A nanobody against the ribosomal protein uS3, edit by edit

The target is the small ribosomal subunit protein uS3 from a Candidatus Parcubacteria bacterium, perhaps only one domain of it. The binder is a nanobody of 123 residues, and both chains are numbered sequentially. Every structure and outcome here is computed by a prediction model; none has been tested at the bench.

Target sequence: MGQKVHPTAFRIGQTTNWISRWFTSRMYRKFLAQDVALRRFLAAKTDKAGIAKVEIERSGATTTVIISTSRPGVLVGRGGGGIEALKKDFVRLLGAQDREVRVEVREVRRPDSEAPLIAQLVAQELLKRLPFRRVMRQTITKVMQSRDVRGAKIMLSGRLGGSEMSRSEMLQQGQLPLQSLRANIDYAQKHTFTPYGVIGVKVWIYKGEVFDESAKLKGQSSP

Starting design: QVQLVESGGGLVQAGGSLRLSCAASGSISSINSAGWYRQAPGKERELVAAISRDGSTNYADSVKGRFTISRDNAKNTVYLQMNSLKPEDTAVYYCNFHLFSRLPGRYIYDLYWGKGTPVTVSS

Predicted complex (target, then binder):
Amino acid sequence: MGQKVHPTAFRIGQTTNWISRWFTSRMYRKFLAQDVALRRFLAAKTDKAGIAKVEIERSGATTTVIISTSRPGVLVGRGGGGIEALKKDFVRLLGAQDREVRVEVREVRRPDSEAPLIAQLVAQELLKRLPFRRVMRQTITKVMQSRDVRGAKIMLSGRLGGSEMSRSEMLQQGQLPLQSLRANIDYAQKHTFTPYGVIGVKVWIYKGEVFDESAKLKGQSSP
Amino acid sequence: QVQLVESGGGLVQAGGSLRLSCAASGSISSINSAGWYRQAPGKERELVAAISRDGSTNYADSVKGRFTISRDNAKNTVYLQMNSLKPEDTAVYYCNFHLFSRLPGRYIYDLYWGKGTPVTVSS
Repeated sequence: MGQKVHPTAFRIGQTTNWISRWFTSRMYRKFLAQDVALRRFLAAKTDKAGIAKVEIERSGATTTVIISTSRPGVLVGRGGGGIEALKKDFVRLLGAQDREVRVEVREVRRPDSEAPLIAQLVAQELLKRLPFRRVMRQTITKVMQSRDVRGAKIMLSGRLGGSEMSRSEMLQQGQLPLQSLRANIDYAQKHTFTPYGVIGVKVWIYKGEVFDESAKLKGQSSP
Repeated sequence: QVQLVESGGGLVQAGGSLRLSCAASGSISSINSAGWYRQAPGKERELVAAISRDGSTNYADSVKGRFTISRDNAKNTVYLQMNSLKPEDTAVYYCNFHLFSRLPGRYIYDLYWGKGTPVTVSS
């Protein structure tokens, strides 16, 4: 009986009752499954649309899917036809319980400082059979030119250049304080499928430290 | 900010006609699709008529041949022409729009509902 009704799993806090914990956990698993389905569906569109982020918000009976992209025209389509088709697909993927689906497409302001977009770019360049060291060098130079970037790291793993042995190679410029909890580090990973096997692409982009913005904003915004 | 304004409801004798209008205002690029729903007291809201982006229409069986949905894209307005009205058509009529909205740095496809306009058909 100790493992079945181990209050540790439900001892989040003394005020949390068993029924509320159980419903929360059950709804969390359902939402996670929906999130996975949506992200898999959108992965097929990533190379064309340049999707940096997918956020899913749930409020009442409404589910909002927010897609951040460098090429919103690809997703939106003429007269919103593309975004309408996306909504229809999302309703199907979410099932009947999430009948109210809102779709928002956001344009990414600085694509060269978004790790998911850089990982996608690198993957695409490797599929074009460009020399991997040139891709790494050109890409990190491009990333470091963005004003909000303080440092970047690119790591490629696999049979680089079609070599017999898998290896990892990395290139880093600037600062990358991975041990700092306050560091704003944008990380992404993408696999690309070459004739020689899978190449793993990892990208880190350091954008500076995060501070308590509420105190600063209150003093600065005054209005 | 998109607002839907319904008009054209009221009291009418059985056999009469009404034309409902639903106009969208605010920052919108186009009406994608639209529908008219009704809810009688104590009943669930039901679809009455819908018009798709391509102009195709769909009607509830109870209103086929009597009601016509149409749209004016230049005015961002959808109409419901209700002919041969019956007492069972008495309800609050709601429009909805699936709208594409273009805002600075954002594109939104969402469903907007009107507040409803009452229609009473007296026998």

How does the starting design sit on uS3? The model gives no dependable placement, so none of its residues can be assigned a target contact. Its third binding loop, CDR3, is long and rich in tyrosine, with arginines and leucines mixed in. This design is the first reference, and each trial is compared with the reference of its moment.

1. What does trial 1 do with Y107R, which puts a long, positively charged side chain in place of an aromatic one late in CDR3? In the reference, the binder's Tyr107 has no reliable contact to lose.
Prediction: the edit ranks worse, and the starting design stays the reference. Arg107 has no dependable placement either, so the contacts do not explain the drop.

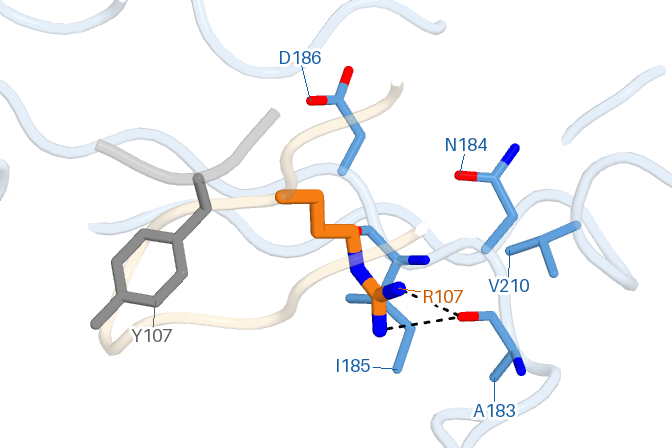
Y107R with the old binder laid onto the new pose: old side chain gray, new one orange, and target residues Ala183, Asn184, Ile185, Asp186 and Val210 blue. In every panel, a dashed line is a polar contact in that particular model; some don't hold up in repeat predictions, and the text doesn't count them.

2. Can three neighboring CDR3 edits, R106W/I108Y/Y109R, do better together? They add two aromatic rings and move the positive charge along the loop. None of the three original binder residues has a settled contact.
Prediction: the trio is inferior by the score, and the reference is unchanged. The pose remains uncertain, and the result cannot be pinned on any one edit.

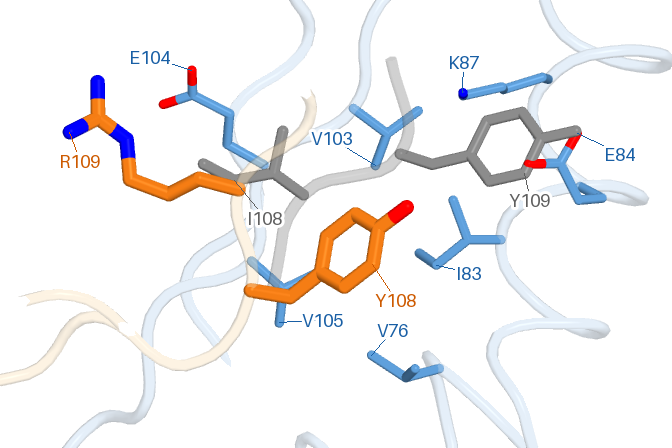
I108Y and Y109R, with target residues Val76, Ile83, Glu84, Lys87, Val103, Glu104 and Val105.

3. What if the ring at the start of CDR3 becomes more polar, through F100H? Phe100 of the binder is oily and aromatic, but its partner on the target, if any, is unknown.
Prediction: the calculation disfavors the edit, and the reference holds. His100 gains no trustworthy contact. Histidine's greater polarity may be a poor substitute here, though that is only an inference.

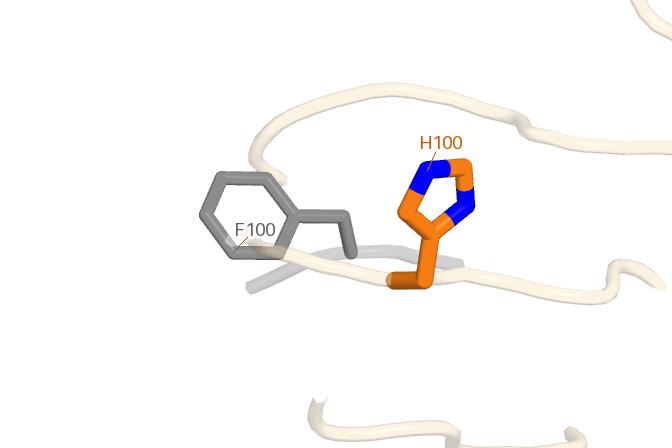
F100H with the old binder laid onto the new pose; no target residue is close enough to be drawn.

4. Does a more polar, more flexible end of CDR3 help, as in Y107Q/D110S/L111G? The edits remove a ring, a negative charge and an oily side chain. No contact is established for any of the three binder residues.
Prediction: predicted affinity decreases, so the starting design remains the reference. The new residues lack a confident placement too, and the three effects cannot be separated.

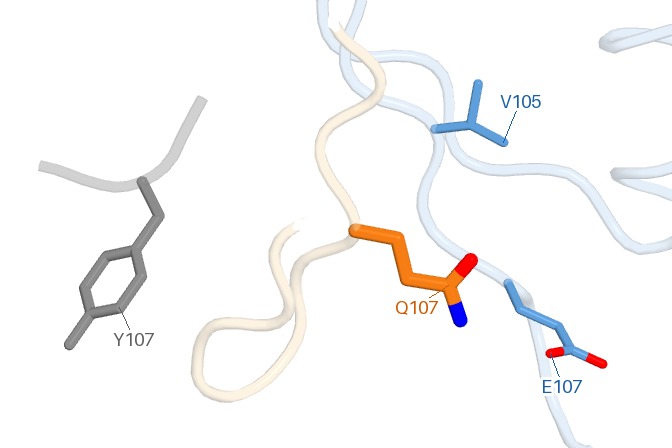
Y107Q with the old binder laid onto the new pose, near target residues Val105 and Glu107.

5. Is an oily side chain without a ring enough at position 107? Trial 5 tests Y107L alone, again starting from a tyrosine with no defined partner.
Prediction: it ranks worse than the reference, which stays in place. Leu107 has no reliable contact. Leucine lacks both the ring and the hydroxyl of tyrosine, and either loss might matter.

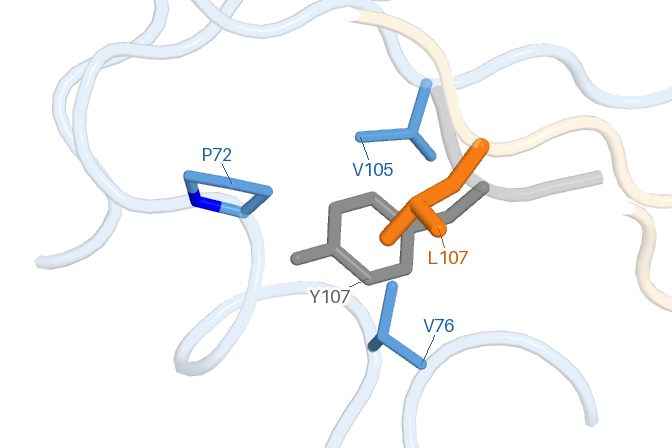
Y107L, with target residues Pro72, Val76 and Val105.

6. Does Y107L fare differently in company, as Y107L/I108V/Y109Q? Ile108 becomes slightly smaller, and Tyr109 becomes polar and loses its ring. All three binder residues start without assigned contacts.
Prediction: the combination is disfavored by the calculation, and the reference does not move. No contact emerges with confidence, so the shares of the three edits stay unknown.

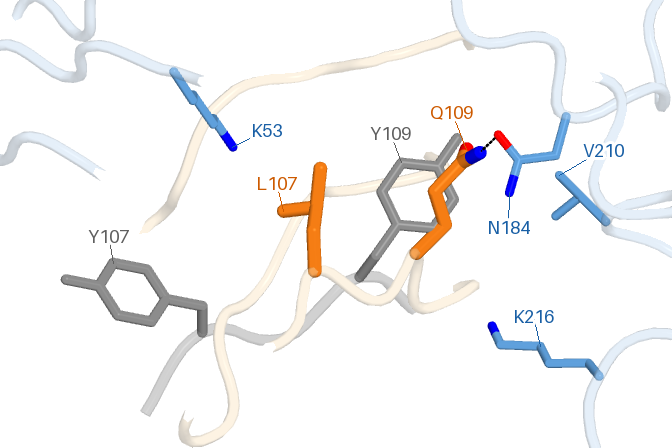
Y109Q and Y107L with the old binder laid onto the new pose, near target residues Lys53, Asn184, Val210 and Lys216.

7. Could a small polar side chain serve at position 100? F100N takes the aromatic ring away altogether. As before, Phe100 of the binder has no known contact.
Prediction: the variant is inferior by the score, and the starting design is kept. Asn100 has no dependable placement. Losing an oily surface is a plausible cost, and it would fit the result for F100H as well.

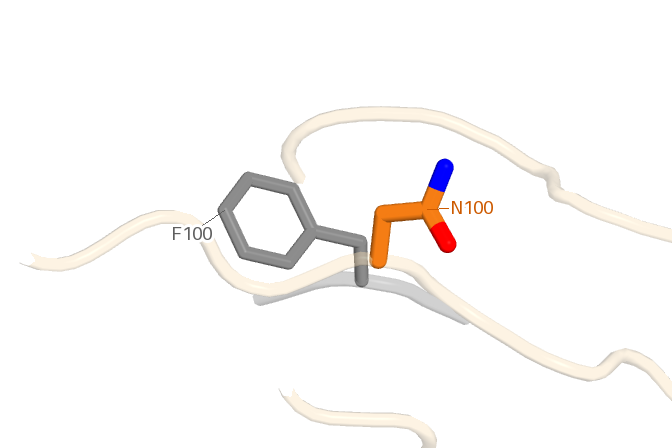
F100N with the old binder laid onto the new pose; no target residue is close enough to be drawn.

8. What happens when edits in two loops are joined, as in S30T/Y107H/D110S? Ser30 lies in CDR1, the first binding loop; the other two positions are in CDR3. None has a contact that can be trusted.
Prediction: predicted affinity decreases, and the reference stands. The placement is still unsettled, and nothing shows which edit is responsible.

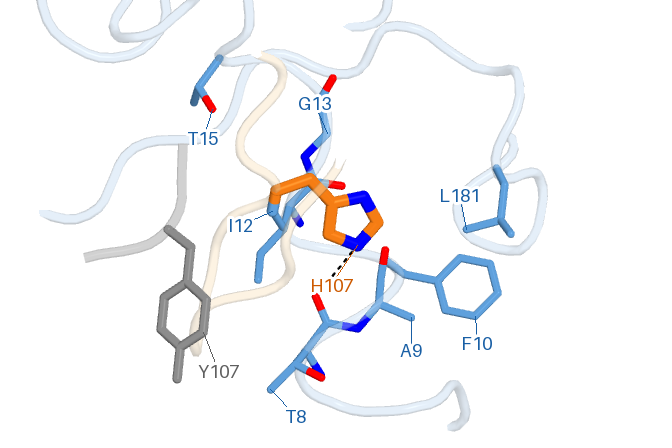
Y107H with the old binder laid onto the new pose, near target residues Thr8, Ala9, Phe10, Ile12, Gly13, Thr15 and Leu181.

9. Is a positive charge welcome at position 109? Trial 9 makes Y109R on its own, replacing a CDR3 tyrosine that has no assigned partner.
Prediction: it ranks worse, leaving the reference as it was. Arg109 finds no confident position, and the contacts offer no explanation.

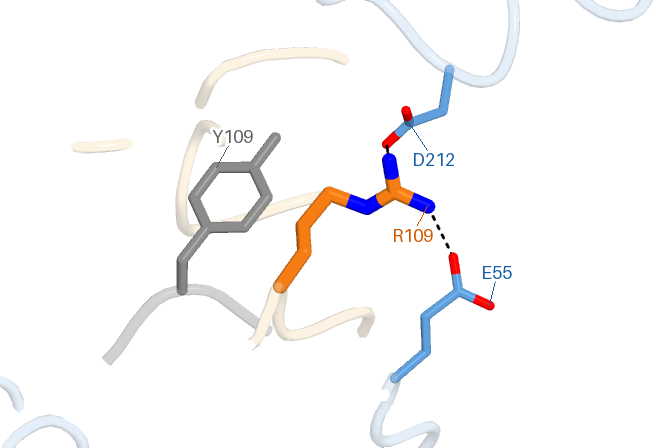
Y109R with the old binder laid onto the new pose, near target residues Glu55 and Asp212.

10. And a small side chain at the same place? Y109T swaps the binder's tyrosine, still without a defined contact, for a compact residue that keeps a hydroxyl but has no ring.
Prediction: the calculation disfavors this edit too, and the starting design remains the reference. Thr109 has no settled contact. It offers much less surface than tyrosine, which may be part of the reason.

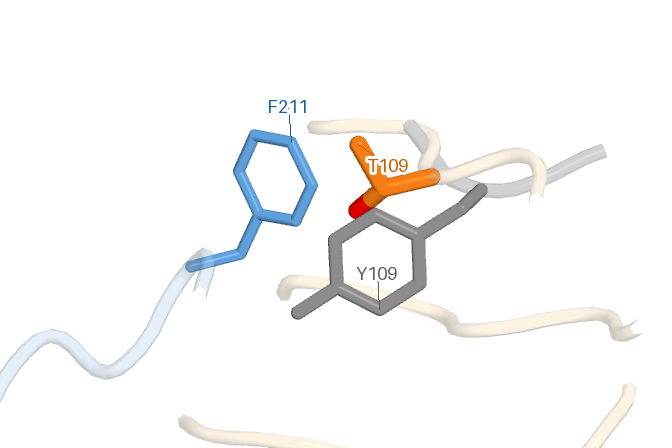
Y109T with the old binder laid onto the new pose, near target residue Phe211.

11. Would a smaller oily residue suit position 107? Y107V is tried alone, once more with no known contact for the binder's Tyr107.
Prediction: the variant is inferior by the score, and the reference is retained. Val107 is not confidently placed. The missing ring is a possible cause, consistent with every other replacement tried here so far.

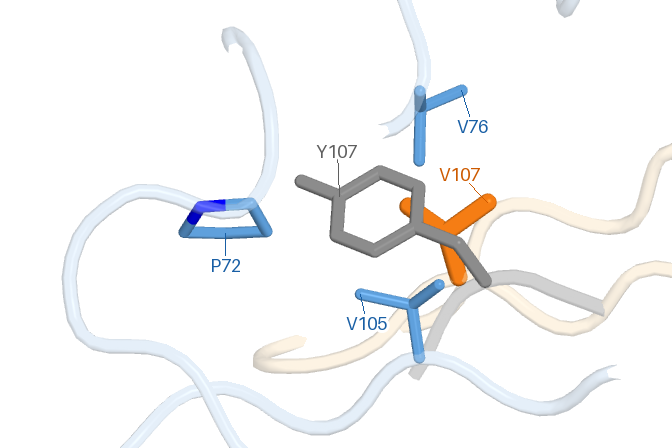
Y107V, with target residues Pro72, Val76 and Val105.

12. What does a negative charge near the end of CDR3 add, in Y107L/I108V/L111E? Leu111 of the binder is oily, and like its two companions it has no contact on which to judge it.
Prediction: the trio ranks worse, and the starting design is still the reference. No residue gains a dependable contact, and the effect of Glu111 cannot be told from that of the other two.

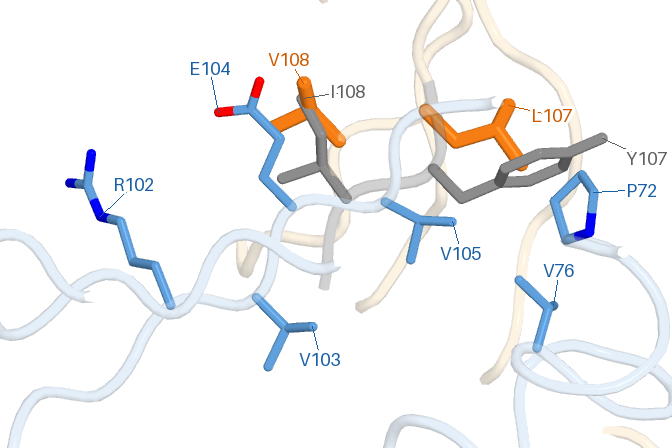
Y107L and I108V, with target residues Pro72, Val76, Arg102, Val103, Glu104 and Val105.

13. What if position 109 is made oily but not aromatic, by Y109L? The old Tyr109 has no assigned contact, and the leucine carries neither charge nor hydroxyl.
Prediction: the edit is far superior by the score and becomes the new reference. Leu109 now rests against the target's Ile83, Glu84 and Lys87, while its backbone hydrogen-bonds to the backbone of Val103. A likely reason is that an oily side chain suits Ile83 and the carbon-rich parts of its neighbors, better than charged arginine or small, polar threonine.

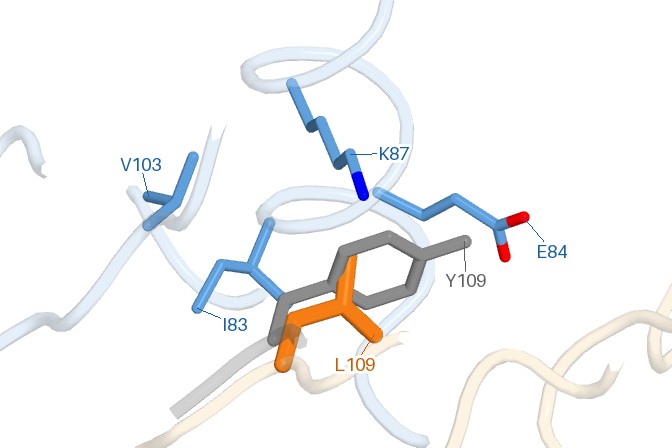
Y109L, with target residues Ile83, Glu84, Lys87 and Val103.

14. With Leu109 carried forward, does its neighbor tolerate a close relative, I108L? In the reference, Ile108 of the binder lies against the target's Glu104.
Prediction: predicted affinity decreases by a large margin, and the Y109L design stays the reference. The confident placement is lost, along with the contact to Glu104. Both side chains are oily and equal in size, so simple chemistry does not account for so large a fall.

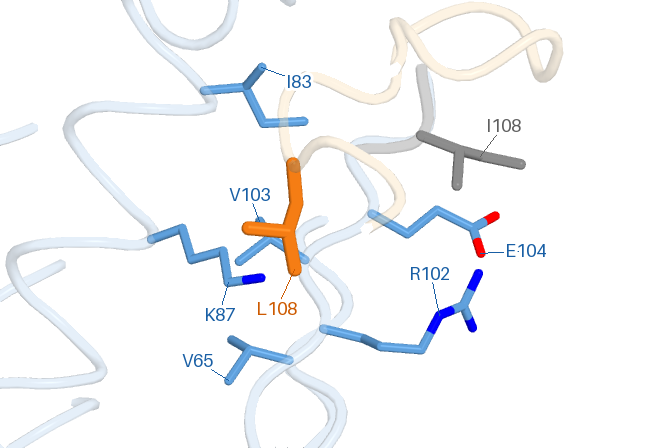
I108L laid onto the earlier design's pose, with target residues Val65, Ile83, Lys87, Arg102, Val103 and Glu104.

15. How does the set N32L/H98D/Y112F fare? In the reference, the binder's Asn32, in CDR1, hydrogen-bonds to Glu84 of the target. His98, in CDR3, lies against Glu84 and Lys87 and hydrogen-bonds to Lys87. Tyr112 has no steady target contact.
Prediction: the set ranks better and becomes the reference. Leu32 now packs against Gly80 and Glu84. Asp98 forms a salt bridge with Lys87, though it also sits near the like-charged Glu84; Phe112 still has no steady contact. Elsewhere, the binder's Arg53 gains a salt bridge with Glu84. Opposite charges at Asp98 and Lys87 may help, but the edits came together and none can be credited alone.

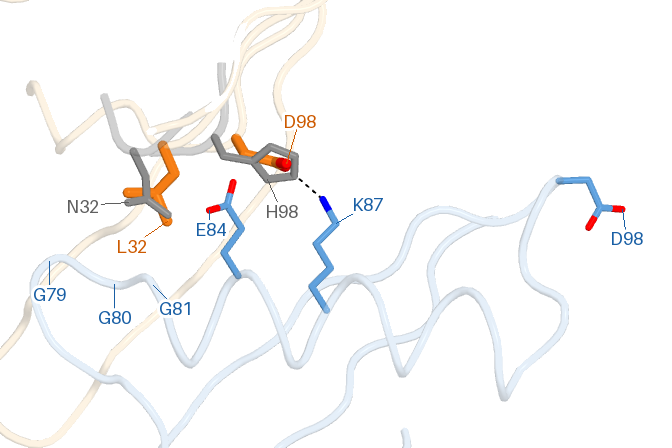
N32L and H98D, with target residues Gly79, Gly80, Gly81, Glu84, Lys87 and Asp98.

16. Can position 108 take a ring in this improved setting? I108Y replaces the isoleucine that lies against the target's Glu104.
Prediction: the calculation disfavors it, and the reference is kept. Tyr108 still touches Glu104, and the binder's Arg106 now lies against the target's own Arg106. Tyrosine's greater bulk may fit less well, but keeping the old contact is evidently not enough.

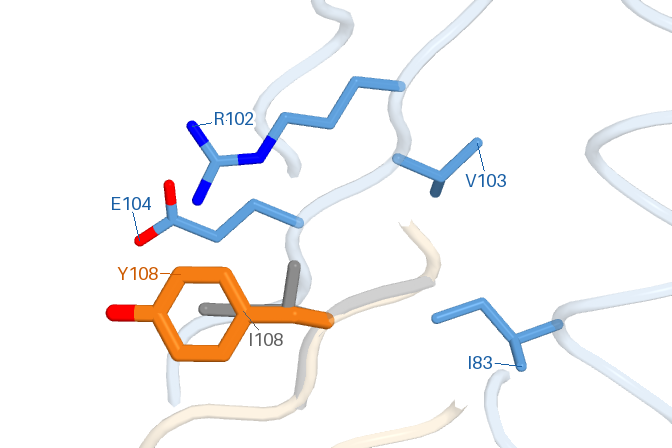
I108Y, with target residues Ile83, Arg102, Val103 and Glu104.

17. What can A34E do from CDR1, where Ala34 of the binder has no steady contact with the target? The edit turns a small, neutral residue into a larger, negatively charged one.
Prediction: it is favored by the calculation and becomes the reference. Glu34 itself makes no steady target contact. Elsewhere in the binder, Arg45 now packs on the target's Asp98, Ile108 on Arg102, and the backbone of Leu111 hydrogen-bonds to that of Val101. In exchange, Arg53 loses its salt bridge with Glu84, Tyr107 its packing on Val105, and Asp110 its packing on Arg102. Any benefit is therefore probably indirect, and the contacts do not show how it arises.

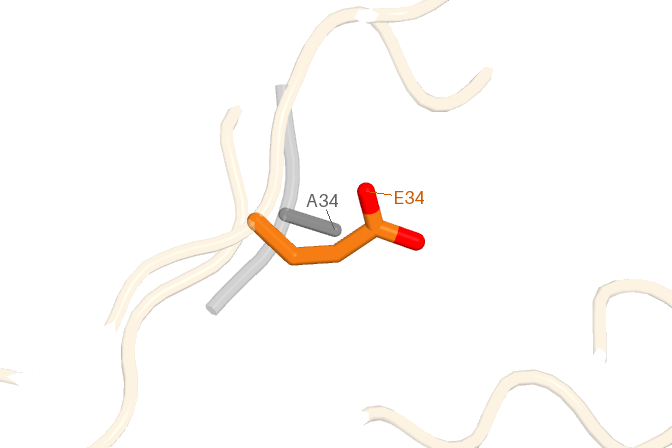
A34E; no target residue is close enough to be drawn.

The overall best is the design from trial 17, which carries Y109L, N32L/H98D/Y112F and A34E. It ranks far better than the start, and its predicted pose is confident.

Final design: QVQLVESGGGLVQAGGSLRLSCAASGSISSILSEGWYRQAPGKERELVAAISRDGSTNYADSVKGRFTISRDNAKNTVYLQMNSLKPEDTAVYYCNFDLFSRLPGRYILDLFWGKGTPVTVSS

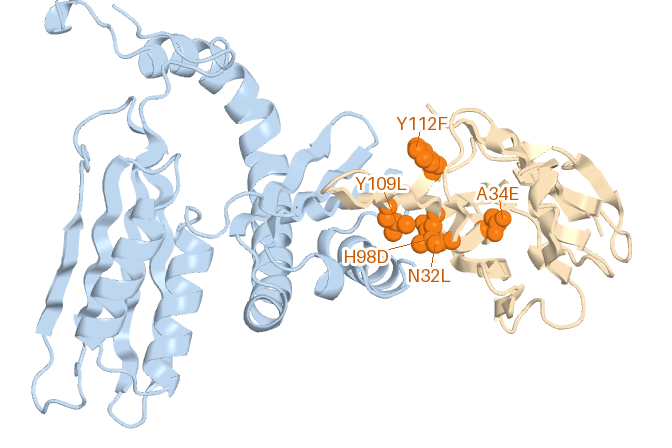
The whole final complex, with the target pale blue, the binder pale orange, and the side chains that differ from the start shown as orange spheres.

What does this target want from a binder? The predictions favor a CDR3 that lies along the target strand from Glu100 to Glu107 and also reaches the helices holding Pro72, Val76, Ile83, Glu84 and Lys87. Backbone hydrogen bonds from the binder's Gly105, Tyr107, Leu109 and Leu111 run along that strand.

Position 109 carries the clearest lesson: leucine is strongly favored, while arginine and threonine, each tried alone, are not. At 108, isoleucine packs on Arg102 and Glu104, and both leucine and tyrosine rank worse. At 107, the predictions favor keeping tyrosine, which packs on Pro72 and Val76; arginine, leucine and valine all fail to improve on it alone, and glutamine and histidine fail in combinations. At 100, phenylalanine packs on Val76, Gly80 and Ile83, and the more polar histidine and asparagine are disfavored.

Charge appears to work best when paired with its opposite. In the final model, the binder's Asp98 meets Lys87, Arg106 meets Glu104, and Asp110 meets Arg102. Asp98 also lies near Glu84, so that position is a compromise. Leu32 and Asp98 belong to a favored set, but their separate worth is unknown, as is the harm done by edits at 110 and 111, which were tried only in combination. The predictions advise against polar or charged replacements at the oily contacts of 100 and 109, and against assuming that a similar side chain will do at 108.